# Designing a minibinder for the W2 domain of eIF5

The target is the W2 domain of eukaryotic translation initiation factor 5 (eIF5) from Dictyostelium discoideum. The site covers two helix ends, the loop between them and an arginine on a separate loop.

Target sequence: EEQDEDDEQEEGQEKESDPVSSISSFLETNPADQELMEKLDSVQEEFGLRSSATSKAAIEALCKNAENTIKFVKTQTALLKKISKRRDGKLGILLGFEELCVKDETLLKSIQGILKNLFDAGILTEENILKWYHQKAKSKVVIKACKDFIAWLETAEEEEEDE

Starting binder, 74 residues with three helices: QALQRFEKYMPIFRRFTEQMAAAAKAGDEEAFLDARQKLLNSIENYLAKVFVELGAQLGVDGDKPFDEFMKLFQ

Computed backbone of the complex, before any changes:
């Protein structure tokens, strides 16, 4: 073999063509949660991402590796909370699940349950969800699928405002 | 450390600036706008971390001052 070692790239996993693939490859090393947070920082800077896009990519990669998104949401609340604390992380989580639902009709049918779990776990607040729903969500199919949950959220707020 | 953080970000800014220059030379407007957006995102990310670090030194949340600062550019 005549290959020059200087031609070989020792950080092959950092040479993935997009943020989701880069994070997904890193997940194969079974990183600790803090190591994943540091990788997200690295991916954000490598690909020139805004903060919400980094967390969006993290959700996409985590759910790809998990194979069962609903179980992931129920069992990984500590990790999801860490992601939600990143700058614009809560919006990124919502955008990530929106993207997954666009690609997967089974997840689309479950989106209201996913949002309920994230809300109950304290990962997302009513304000986070309503802002995404009314101002940031782009998929009409996902917006329609969330209608009943959004109505529930708005009704619950009215009951809590009673003095 | 501020110097250490700037040294990390300077190669990133240079990389995207070089991508902008290459796209301009090739007449590729889409690649130029994409590289410009990546540069802008990287500058925003750098400044956000600077504000957070300053806030930590002062015992306050740096995200609110950063958000107010960024409104000046919108």
């Amino acid at each position: 073999e005549e290959q020059d070692e200087d031609d070989e790239q020792e950080e092959g996993q950092e040479k993935e063509s997009d943020p989701v693939s880069s994070i997904s490859s890193f997940l194969e090393t079974n990183p600790a949660d803090q190591e994943l947070m540091e990788k997200l920082d690295s991916v954000q800077e490598e690909f020139g991402l805004r903060s919400s896009a980094t967390s969006k990519a993290a959700i996409e990669a985590l759910c790809k590796n998990a194979e069962n998104t609903i179980k992931f949401v129920k069992t990984q609340t500590a990790l999801l909370k860490k992601i939600s604390k990143r700058r614009d992380g809560k919006l990124g989580i919502l955008l990530g699940f929106e993207e997954l639902c666009v690609k997967d009709e089974t997840l689309l049918k479950s989106i209201q349950g996913i949002l309920k779990n994230l809300f109950d776990a304290g990962i997302l607040t009513e304000e986070n969800i309503l802002k995404w729903y009314h101002q940031k969500a782009k998929s009409k199919v996902v917006i329609k699928a969330c209608k009943d949950f959004i109505a529930w959220l708005e009704t619950a707020e009215e009951e809590e405002e009673d003095e | 450390q501020a110097l250490q953080r700037f040294e990390k970000y300077m190669p990133i800014f240079r990389r995207f600036t070089e991508q902008m220059a290459a796209a301009a030379k090739a007449g590729d407007e889409e690649a130029f706008l994409d590289a410009r957006q990546k540069l802008l995102n990287s500058i925003e990310n750098y400044l956000a971390k600077v504000f957070v670090e300053l806030g930590a030194q002062l015992g306050v949340d740096g995200d609110k001052p950063f958000d107010e600062f960024m409104k000046l550019f919108q």

All structures and binding outcomes here come from prediction, and none has been measured.

At the start, binder helix 1 meets target Glu45, Glu46 and Gly48. Helix 2 lies along target Gln44 and the Gly48–Arg50 loop, while helix 3 faces target Arg87. Each round alters the working design, the best one so far.

1. Is predicted binding lost with Ser42→Asn in binder helix 2? Yes, it declines. Serine only grazes target Gly48, whereas asparagine hydrogen-bonds to the backbone of target Glu45. Contacts also appear with target Arg50 and Arg87, but binder Glu18 ends up near target Asp6. Repulsion between those acids may outweigh the gains. Ser42 stays.

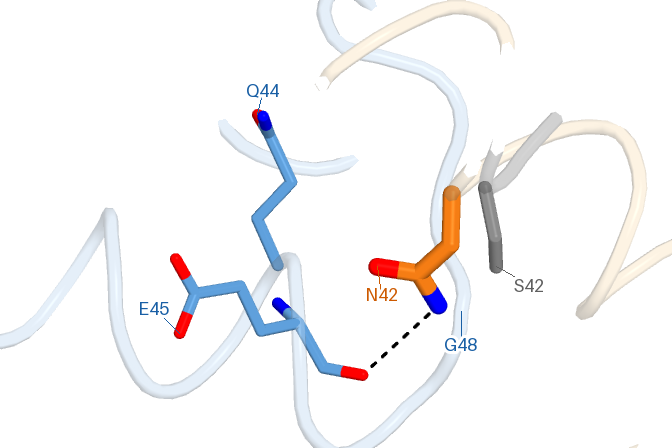
Ser42→Asn near target Gln44, Glu45 and Gly48, with the old side chain gray, the new one orange and target residues blue. The close-ups each come from a single predicted structure, whose polar contacts are dashed; the discussion ignores those that don't recur across predictions.

2. True or false: Lys38→Tyr in helix 2 is expected to favor binding over the working design. False; the prediction worsens. Lysine rests against target Gly48, while tyrosine hardly meets it or Phe47, and helix 3 loses its hold on target Arg87. A rigid ring may fit this spot less well than a flexible chain. Lys38 stays.

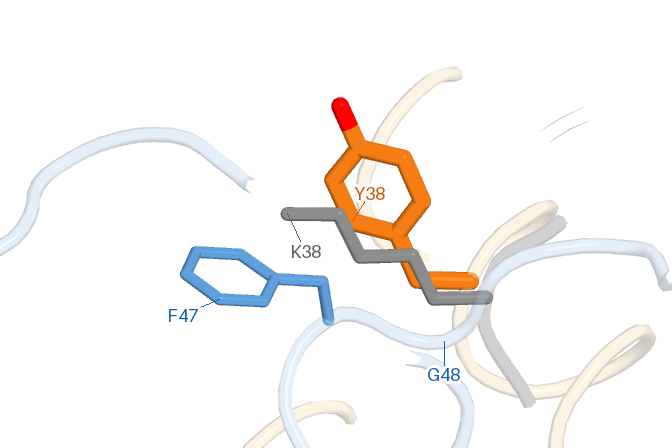
Lys38→Tyr beside target Phe47 and Gly48.

3. Is Phe66→Asn in helix 3 enhancing, neutral or detrimental for modelled affinity? Detrimental. The phenyl ring lies against target Arg87, but asparagine finds no lasting contact, and the salt bridges from binder Asp63 and Asp67 to that arginine vanish. Aromatic rings pair well with arginine, so Phe66, which stays, may position it for the acids.

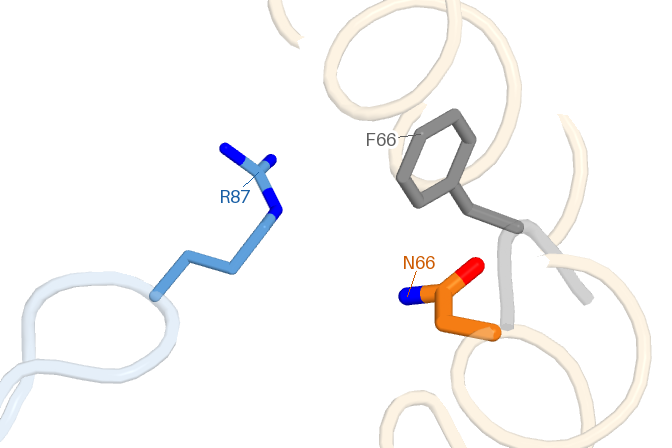
Phe66→Asn beside target Arg87.

4. Does Lys38→Ser cost predicted binding? Yes, a great deal. Lysine's contact with target Gly48 gives way to a complex that cannot be modelled reliably. Together with the tyrosine result, this suggests that the position needs both reach and flexibility. Lysine is retained.

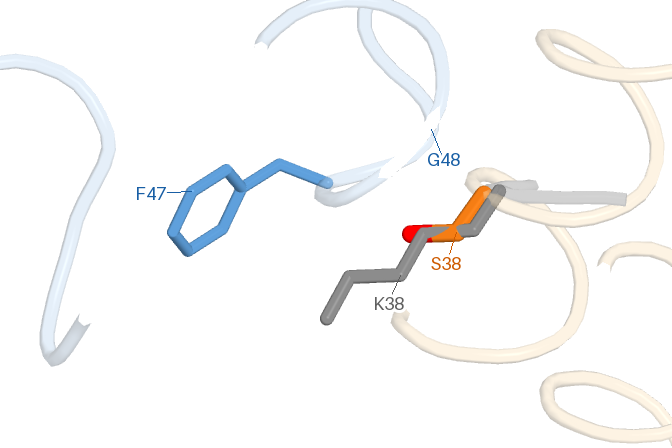
Lys38→Ser with target Phe47 and Gly48.

5. True or false: Phe16→Leu in helix 1 plus Asn41→Ala in helix 2 would favor computed binding. False; it falls sharply, and the binder's placement becomes uncertain. Originally Phe16 covers target Gly48, and Asn41 hydrogen-bonds to that glycine's backbone while nestling along the loop. Leucine offers less surface and alanine's side chain cannot hydrogen-bond, so either could be responsible. Neither is kept.

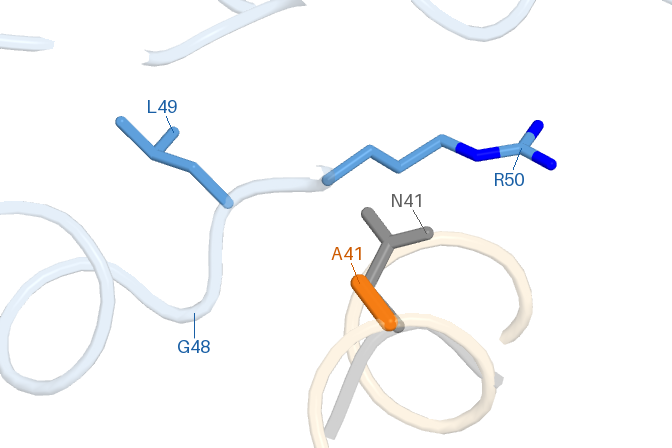
Asn41→Ala with target Gly48, Leu49 and Arg50, the old binder overlaid on the new pose.

6. How does Asp63→Glu in helix 3 rate for predicted affinity: enhancing, neutral or detrimental? Slightly enhancing. Both acids form a salt bridge with target Arg87, and glutamate's extra methylene may make the reach easier. Glu63 enters the working design.

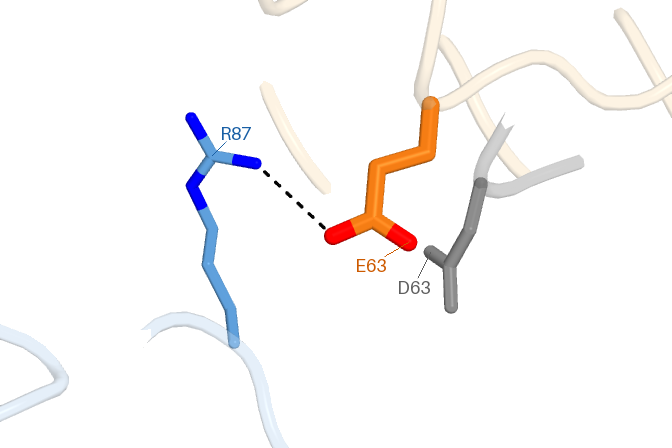
Asp63→Glu beside target Arg87.

7. Is modelled binding lost with Glu63→Tyr? No, it is roughly preserved. Ring packing replaces the salt bridge to target Arg87. Binder Glu44 and Lys49 gain salt bridges to target Arg50 and Glu45 respectively, while binder Lys38 and Phe66 lose packing contacts. These trades seem to cancel, and Glu63 stays.

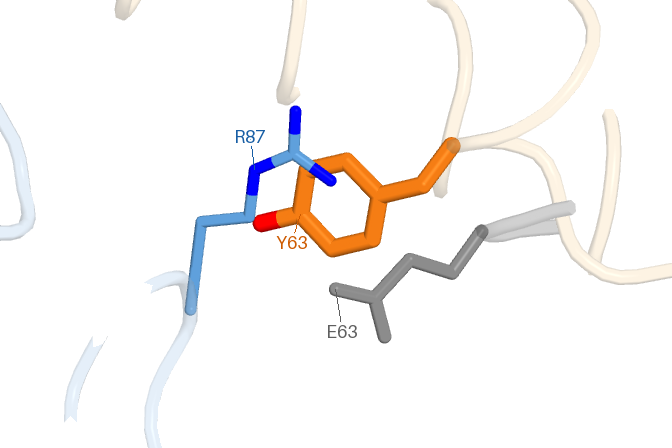
Glu63→Tyr beside target Arg87.

8. True or false: Glu7→Leu with Pro11→Gly, both in helix 1, is predicted to favor binding. True. Neither position holds a contact with the target before or after, so the effect is presumably indirect. Proline lacks the backbone hydrogen that a helix uses for bonding, and removing it may let helix 1 settle, though this round cannot separate the substitutions. Both are carried forward.

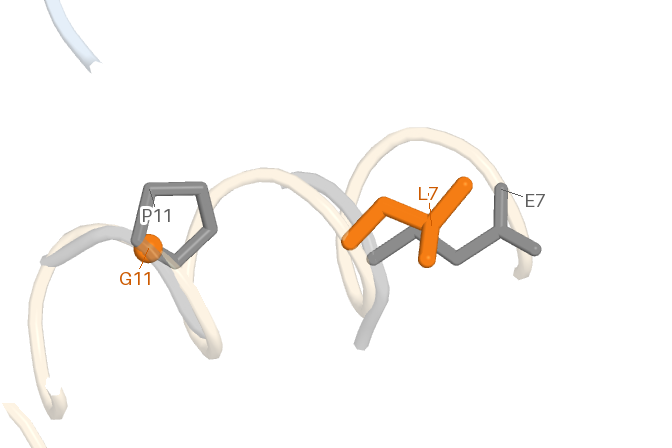
Glu7→Leu and Pro11→Gly, with the old binder overlaid on the new pose and no target residue close enough to draw.

9. Is the computed effect of Leu7→Ile enhancing, neutral or detrimental? Neutral. Neither of these similar hydrophobic residues engages the target. Binder Arg14 picks up backbone hydrogen bonds to Gln3 and Asp4 near the target's N-terminus, with no evident benefit. Leu7 stays.

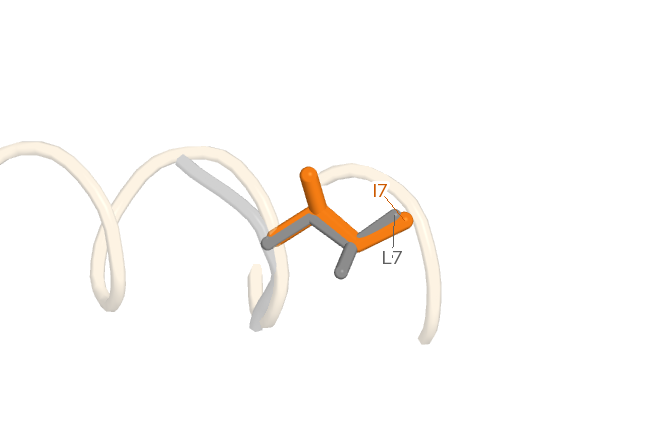
Leu7→Ile, with no target residue near enough to show.

10. Does predicted binding drop with Glu63→Trp? Yes, slightly. Tryptophan leans on target Arg87 in place of the salt bridge. Binder Tyr9 and Asp34 gain hydrogen bonds, but Arg15 loses its bond to the backbone of target Glu45, and Lys38 comes away from target Phe47 and Gly48. The bulkier ring may be harder to accommodate than tyrosine's. Glu63 stays.

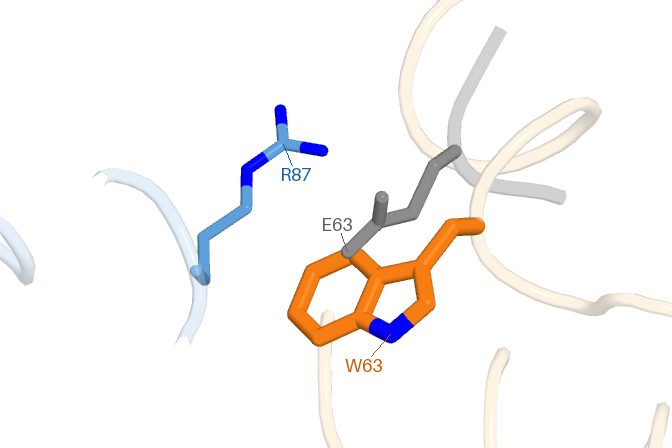
Glu63→Trp beside target Arg87.

11. True or false: Asp67→Glu in helix 3 would favor modelled binding. False; it is about unchanged. Aspartate's salt bridge to target Arg87 disappears, and glutamate finds no regular partner. Binder Arg15 also loses its bond to target Glu45, while binder Ala48 settles against Arg87. The bridge appears dispensable here, but Asp67 stays.

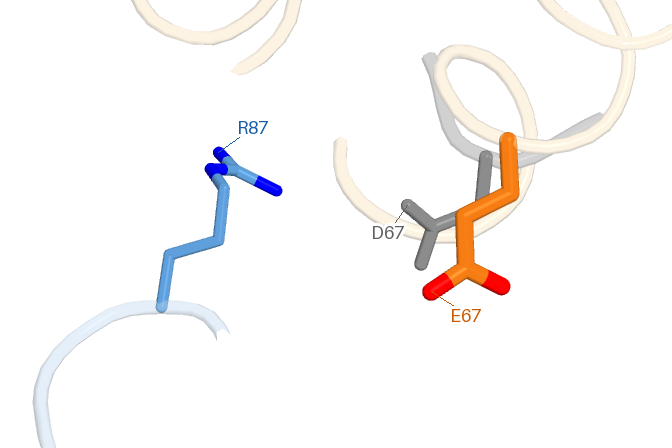
Asp67→Glu beside target Arg87.

12. Are Asn45→Glu in helix 2 and Asp67→Trp together enhancing, neutral or detrimental for predicted affinity? Detrimental. Binder Asn45 touches target Gln44 and hydrogen-bonds to the Leu49 backbone; glutamate instead bonds to target Gln44 and Ser51 and pairs with Arg87. Tryptophan gives up aspartate's bridge to Arg87 and merely brushes target Asp88, while binder Phe66 leaves the arginine. The lost backbone bond and ring contact may matter, but neither substitution can be singled out. Both are dropped.

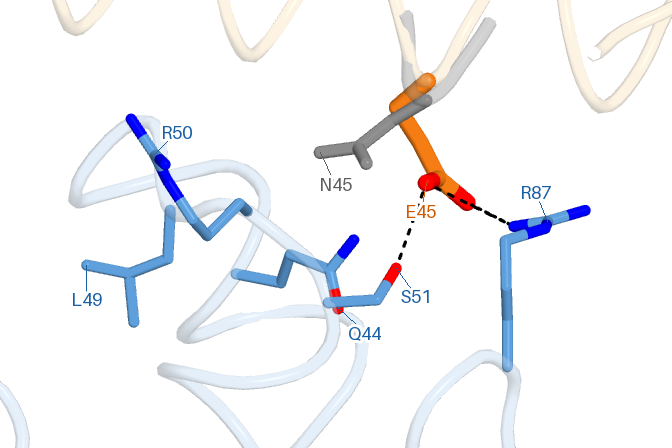
Asn45→Glu among target Gln44, Leu49, Arg50, Ser51 and Arg87.

13. Is computed binding lost with Leu58→Asn in helix 2? Yes, a little. Neither residue has a lasting target contact. Elsewhere, binder Tyr9 and Asn41 gain contacts, Arg15 and Lys38 lose some, and binder Glu44 approaches the like-charged target Asp88. A small shift in the binder's seating could account for this. Leu58 stays.

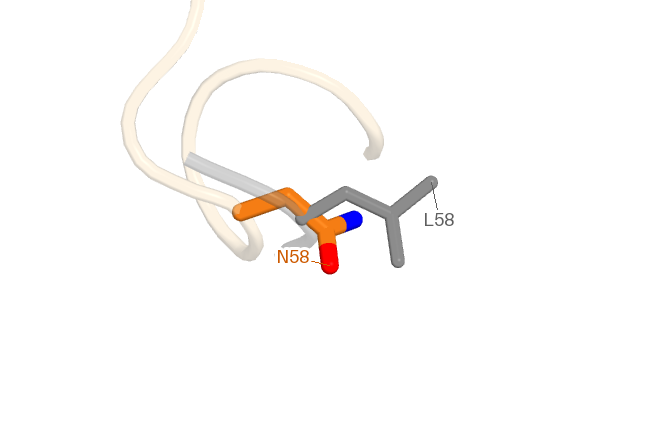
Leu58→Asn, with no target residue within drawing range.

14. True or false: Pro65→Ala in helix 3 is expected to favor binding. True, slightly. Neither residue engages the target, so contacts offer no explanation. Alanine suits a helix well and may steady the turn carrying binder Phe66. Ala65 joins the working design.

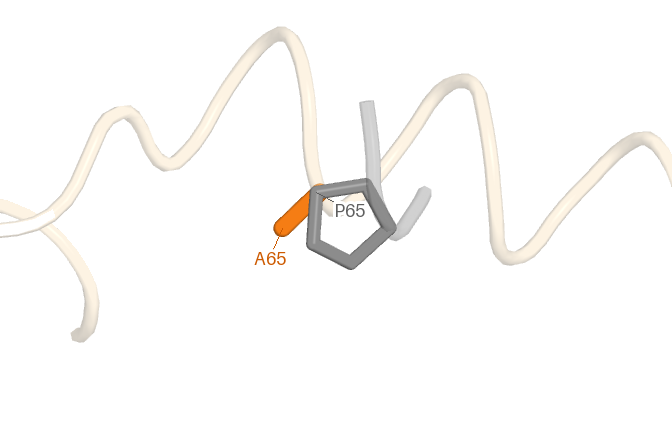
Pro65→Ala, with no target residue near enough to show.

15. How do Tyr9→Asp in helix 1 and Ala48→Asp in helix 2 rate for modelled affinity: enhancing, neutral or detrimental? Probably detrimental. Position 9 loses its faint touch on target Glu45, while position 48 goes from grazing target Arg87 to packing and forming a salt bridge with it. Binder Phe66 loses that arginine, and Asn45 stops resting on target Gln44. The new bridge may compete with existing contacts, though the substitutions are not tested apart. Neither is kept.

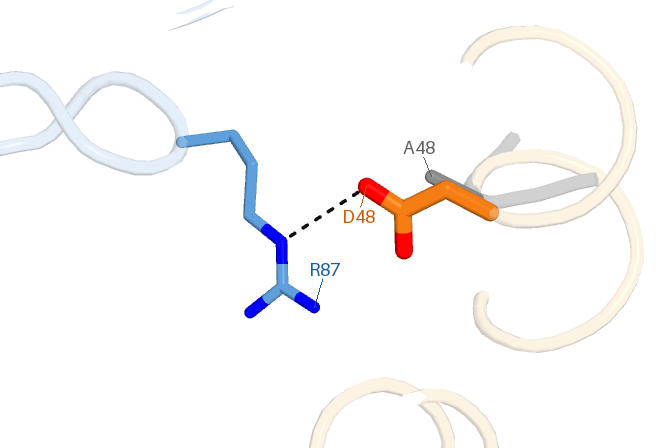
Ala48→Asp beside target Arg87.

16. Is predicted binding lost with Gly11→Pro? Yes, it declines, even though binder Tyr9 and Asn41 gain contacts with target Glu45 and Gly48 respectively. Position 11 has no stable target partner either way. This reversal isolates part of round 8 and shows that glycine is preferred to proline, plausibly through the shape of helix 1. Gly11 stays.

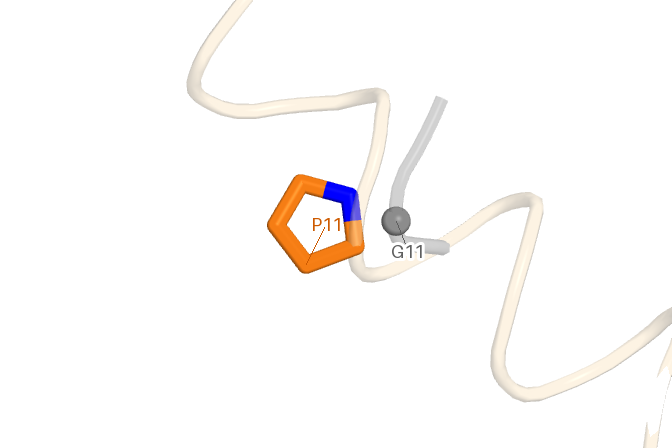
Gly11→Pro, with no target residue close enough to draw.

17. True or false: with Ala65 now in place, Leu58→Asn would favor computed binding. False; it is essentially unaffected. Position 58 still sits out of regular contact, while binder Tyr9 gains packing and a hydrogen bond with target Glu45. Asparagine helps in neither setting, so Leu58 remains.

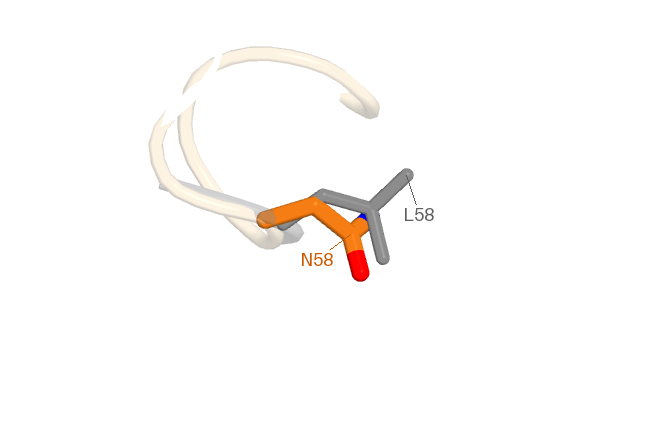
Leu58→Asn, with no target residue near enough to appear.

18. Is Glu63→Gln enhancing, neutral or detrimental for predicted affinity? Detrimental. By now glutamate only skims target Arg87, as does glutamine. Binder Tyr9 gains contact with target Glu45, but binder Glu18 nears another acid, target Glu1. Losing longer-range attraction to Arg87 may hurt when no ring packing replaces it, though direct contacts do not settle the matter. Glu63 stays.

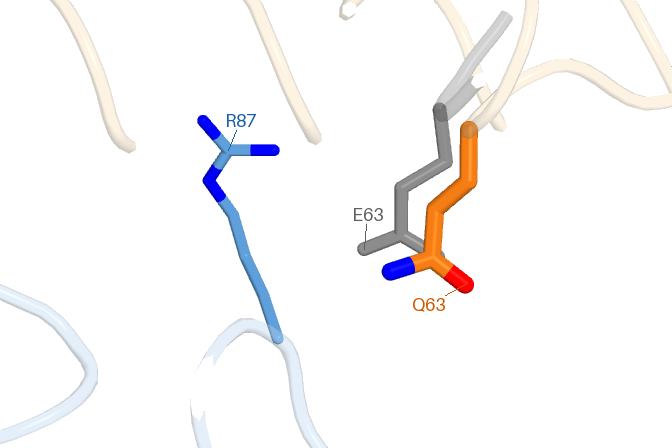
Glu63→Gln beside target Arg87.

19. Does Asp67→Glu cost the current working design any modelled binding? No, it holds about level. Position 67 again loses its bridge to target Arg87, and binder Phe66 slips off too. New salt bridges, from binder Glu44 to Arg87 and from binder Arg15 to target Glu5, may compensate. Asp67 stays.

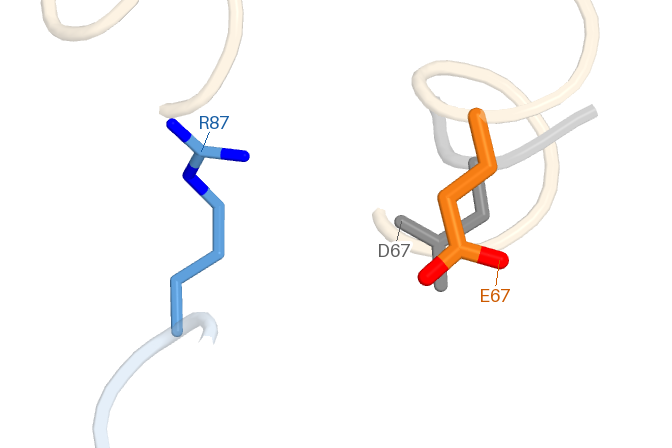
Asp67→Glu with target Arg87.

The best design overall comes from round 14 and carries Glu7→Leu, Pro11→Gly, Asp63→Glu and Pro65→Ala. It is predicted to bind far better than the starting design, with a confidently modelled interface.

Final sequence: QALQRFLKYMGIFRRFTEQMAAAAKAGDEEAFLDARQKLLNSIENYLAKVFVELGAQLGVDGEKAFDEFMKLFQ

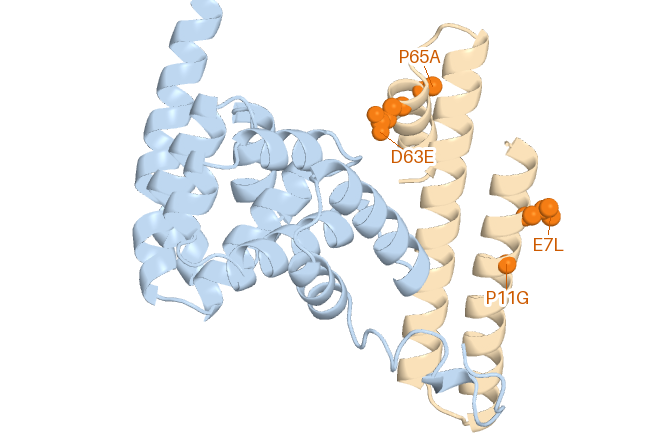
The final complex, with the target pale blue, the binder pale orange and side chains that differ from the start as orange spheres.

So what does this target want? The predictions favor a binder that fits closely around the backbone at target Gly48. Binder Phe16 and Lys38 cover that glycine, with Lys38 also reaching target Phe47, and the long, flexible lysine beats both a ring and a short side chain. The amides of binder Asn41 and Asn45 hydrogen-bond to the backbone of target Gly48 and Leu49 respectively, and Asn45 also bonds to target Ser51. Phe16 and these asparagines look worth keeping, although each is changed only as part of a pair. Nearby, binder Lys8 offers a positive charge and Ile12 a hydrophobic surface to target Glu45, while binder Arg15 bonds to the backbone of target Glu45 and Glu46.

At target Arg87, the predictions favor an aromatic ring at binder position 66 with acids close by. Asp67 supplies the final salt bridge, though glutamate does about as well without it. Position 63 suits glutamate, tolerates tyrosine and does less well with tryptophan or glutamine.

Away from the interface, the predictions favor replacing the helical prolines, clearly at binder position 11 and slightly at 65. They discourage shrinking Lys38 or Phe66, putting asparagine at position 42 and, more tentatively, bringing binder acids near the target's own. Extra contacts alone are a poor guide, since several designs gain hydrogen bonds or salt bridges and are still predicted to bind less well.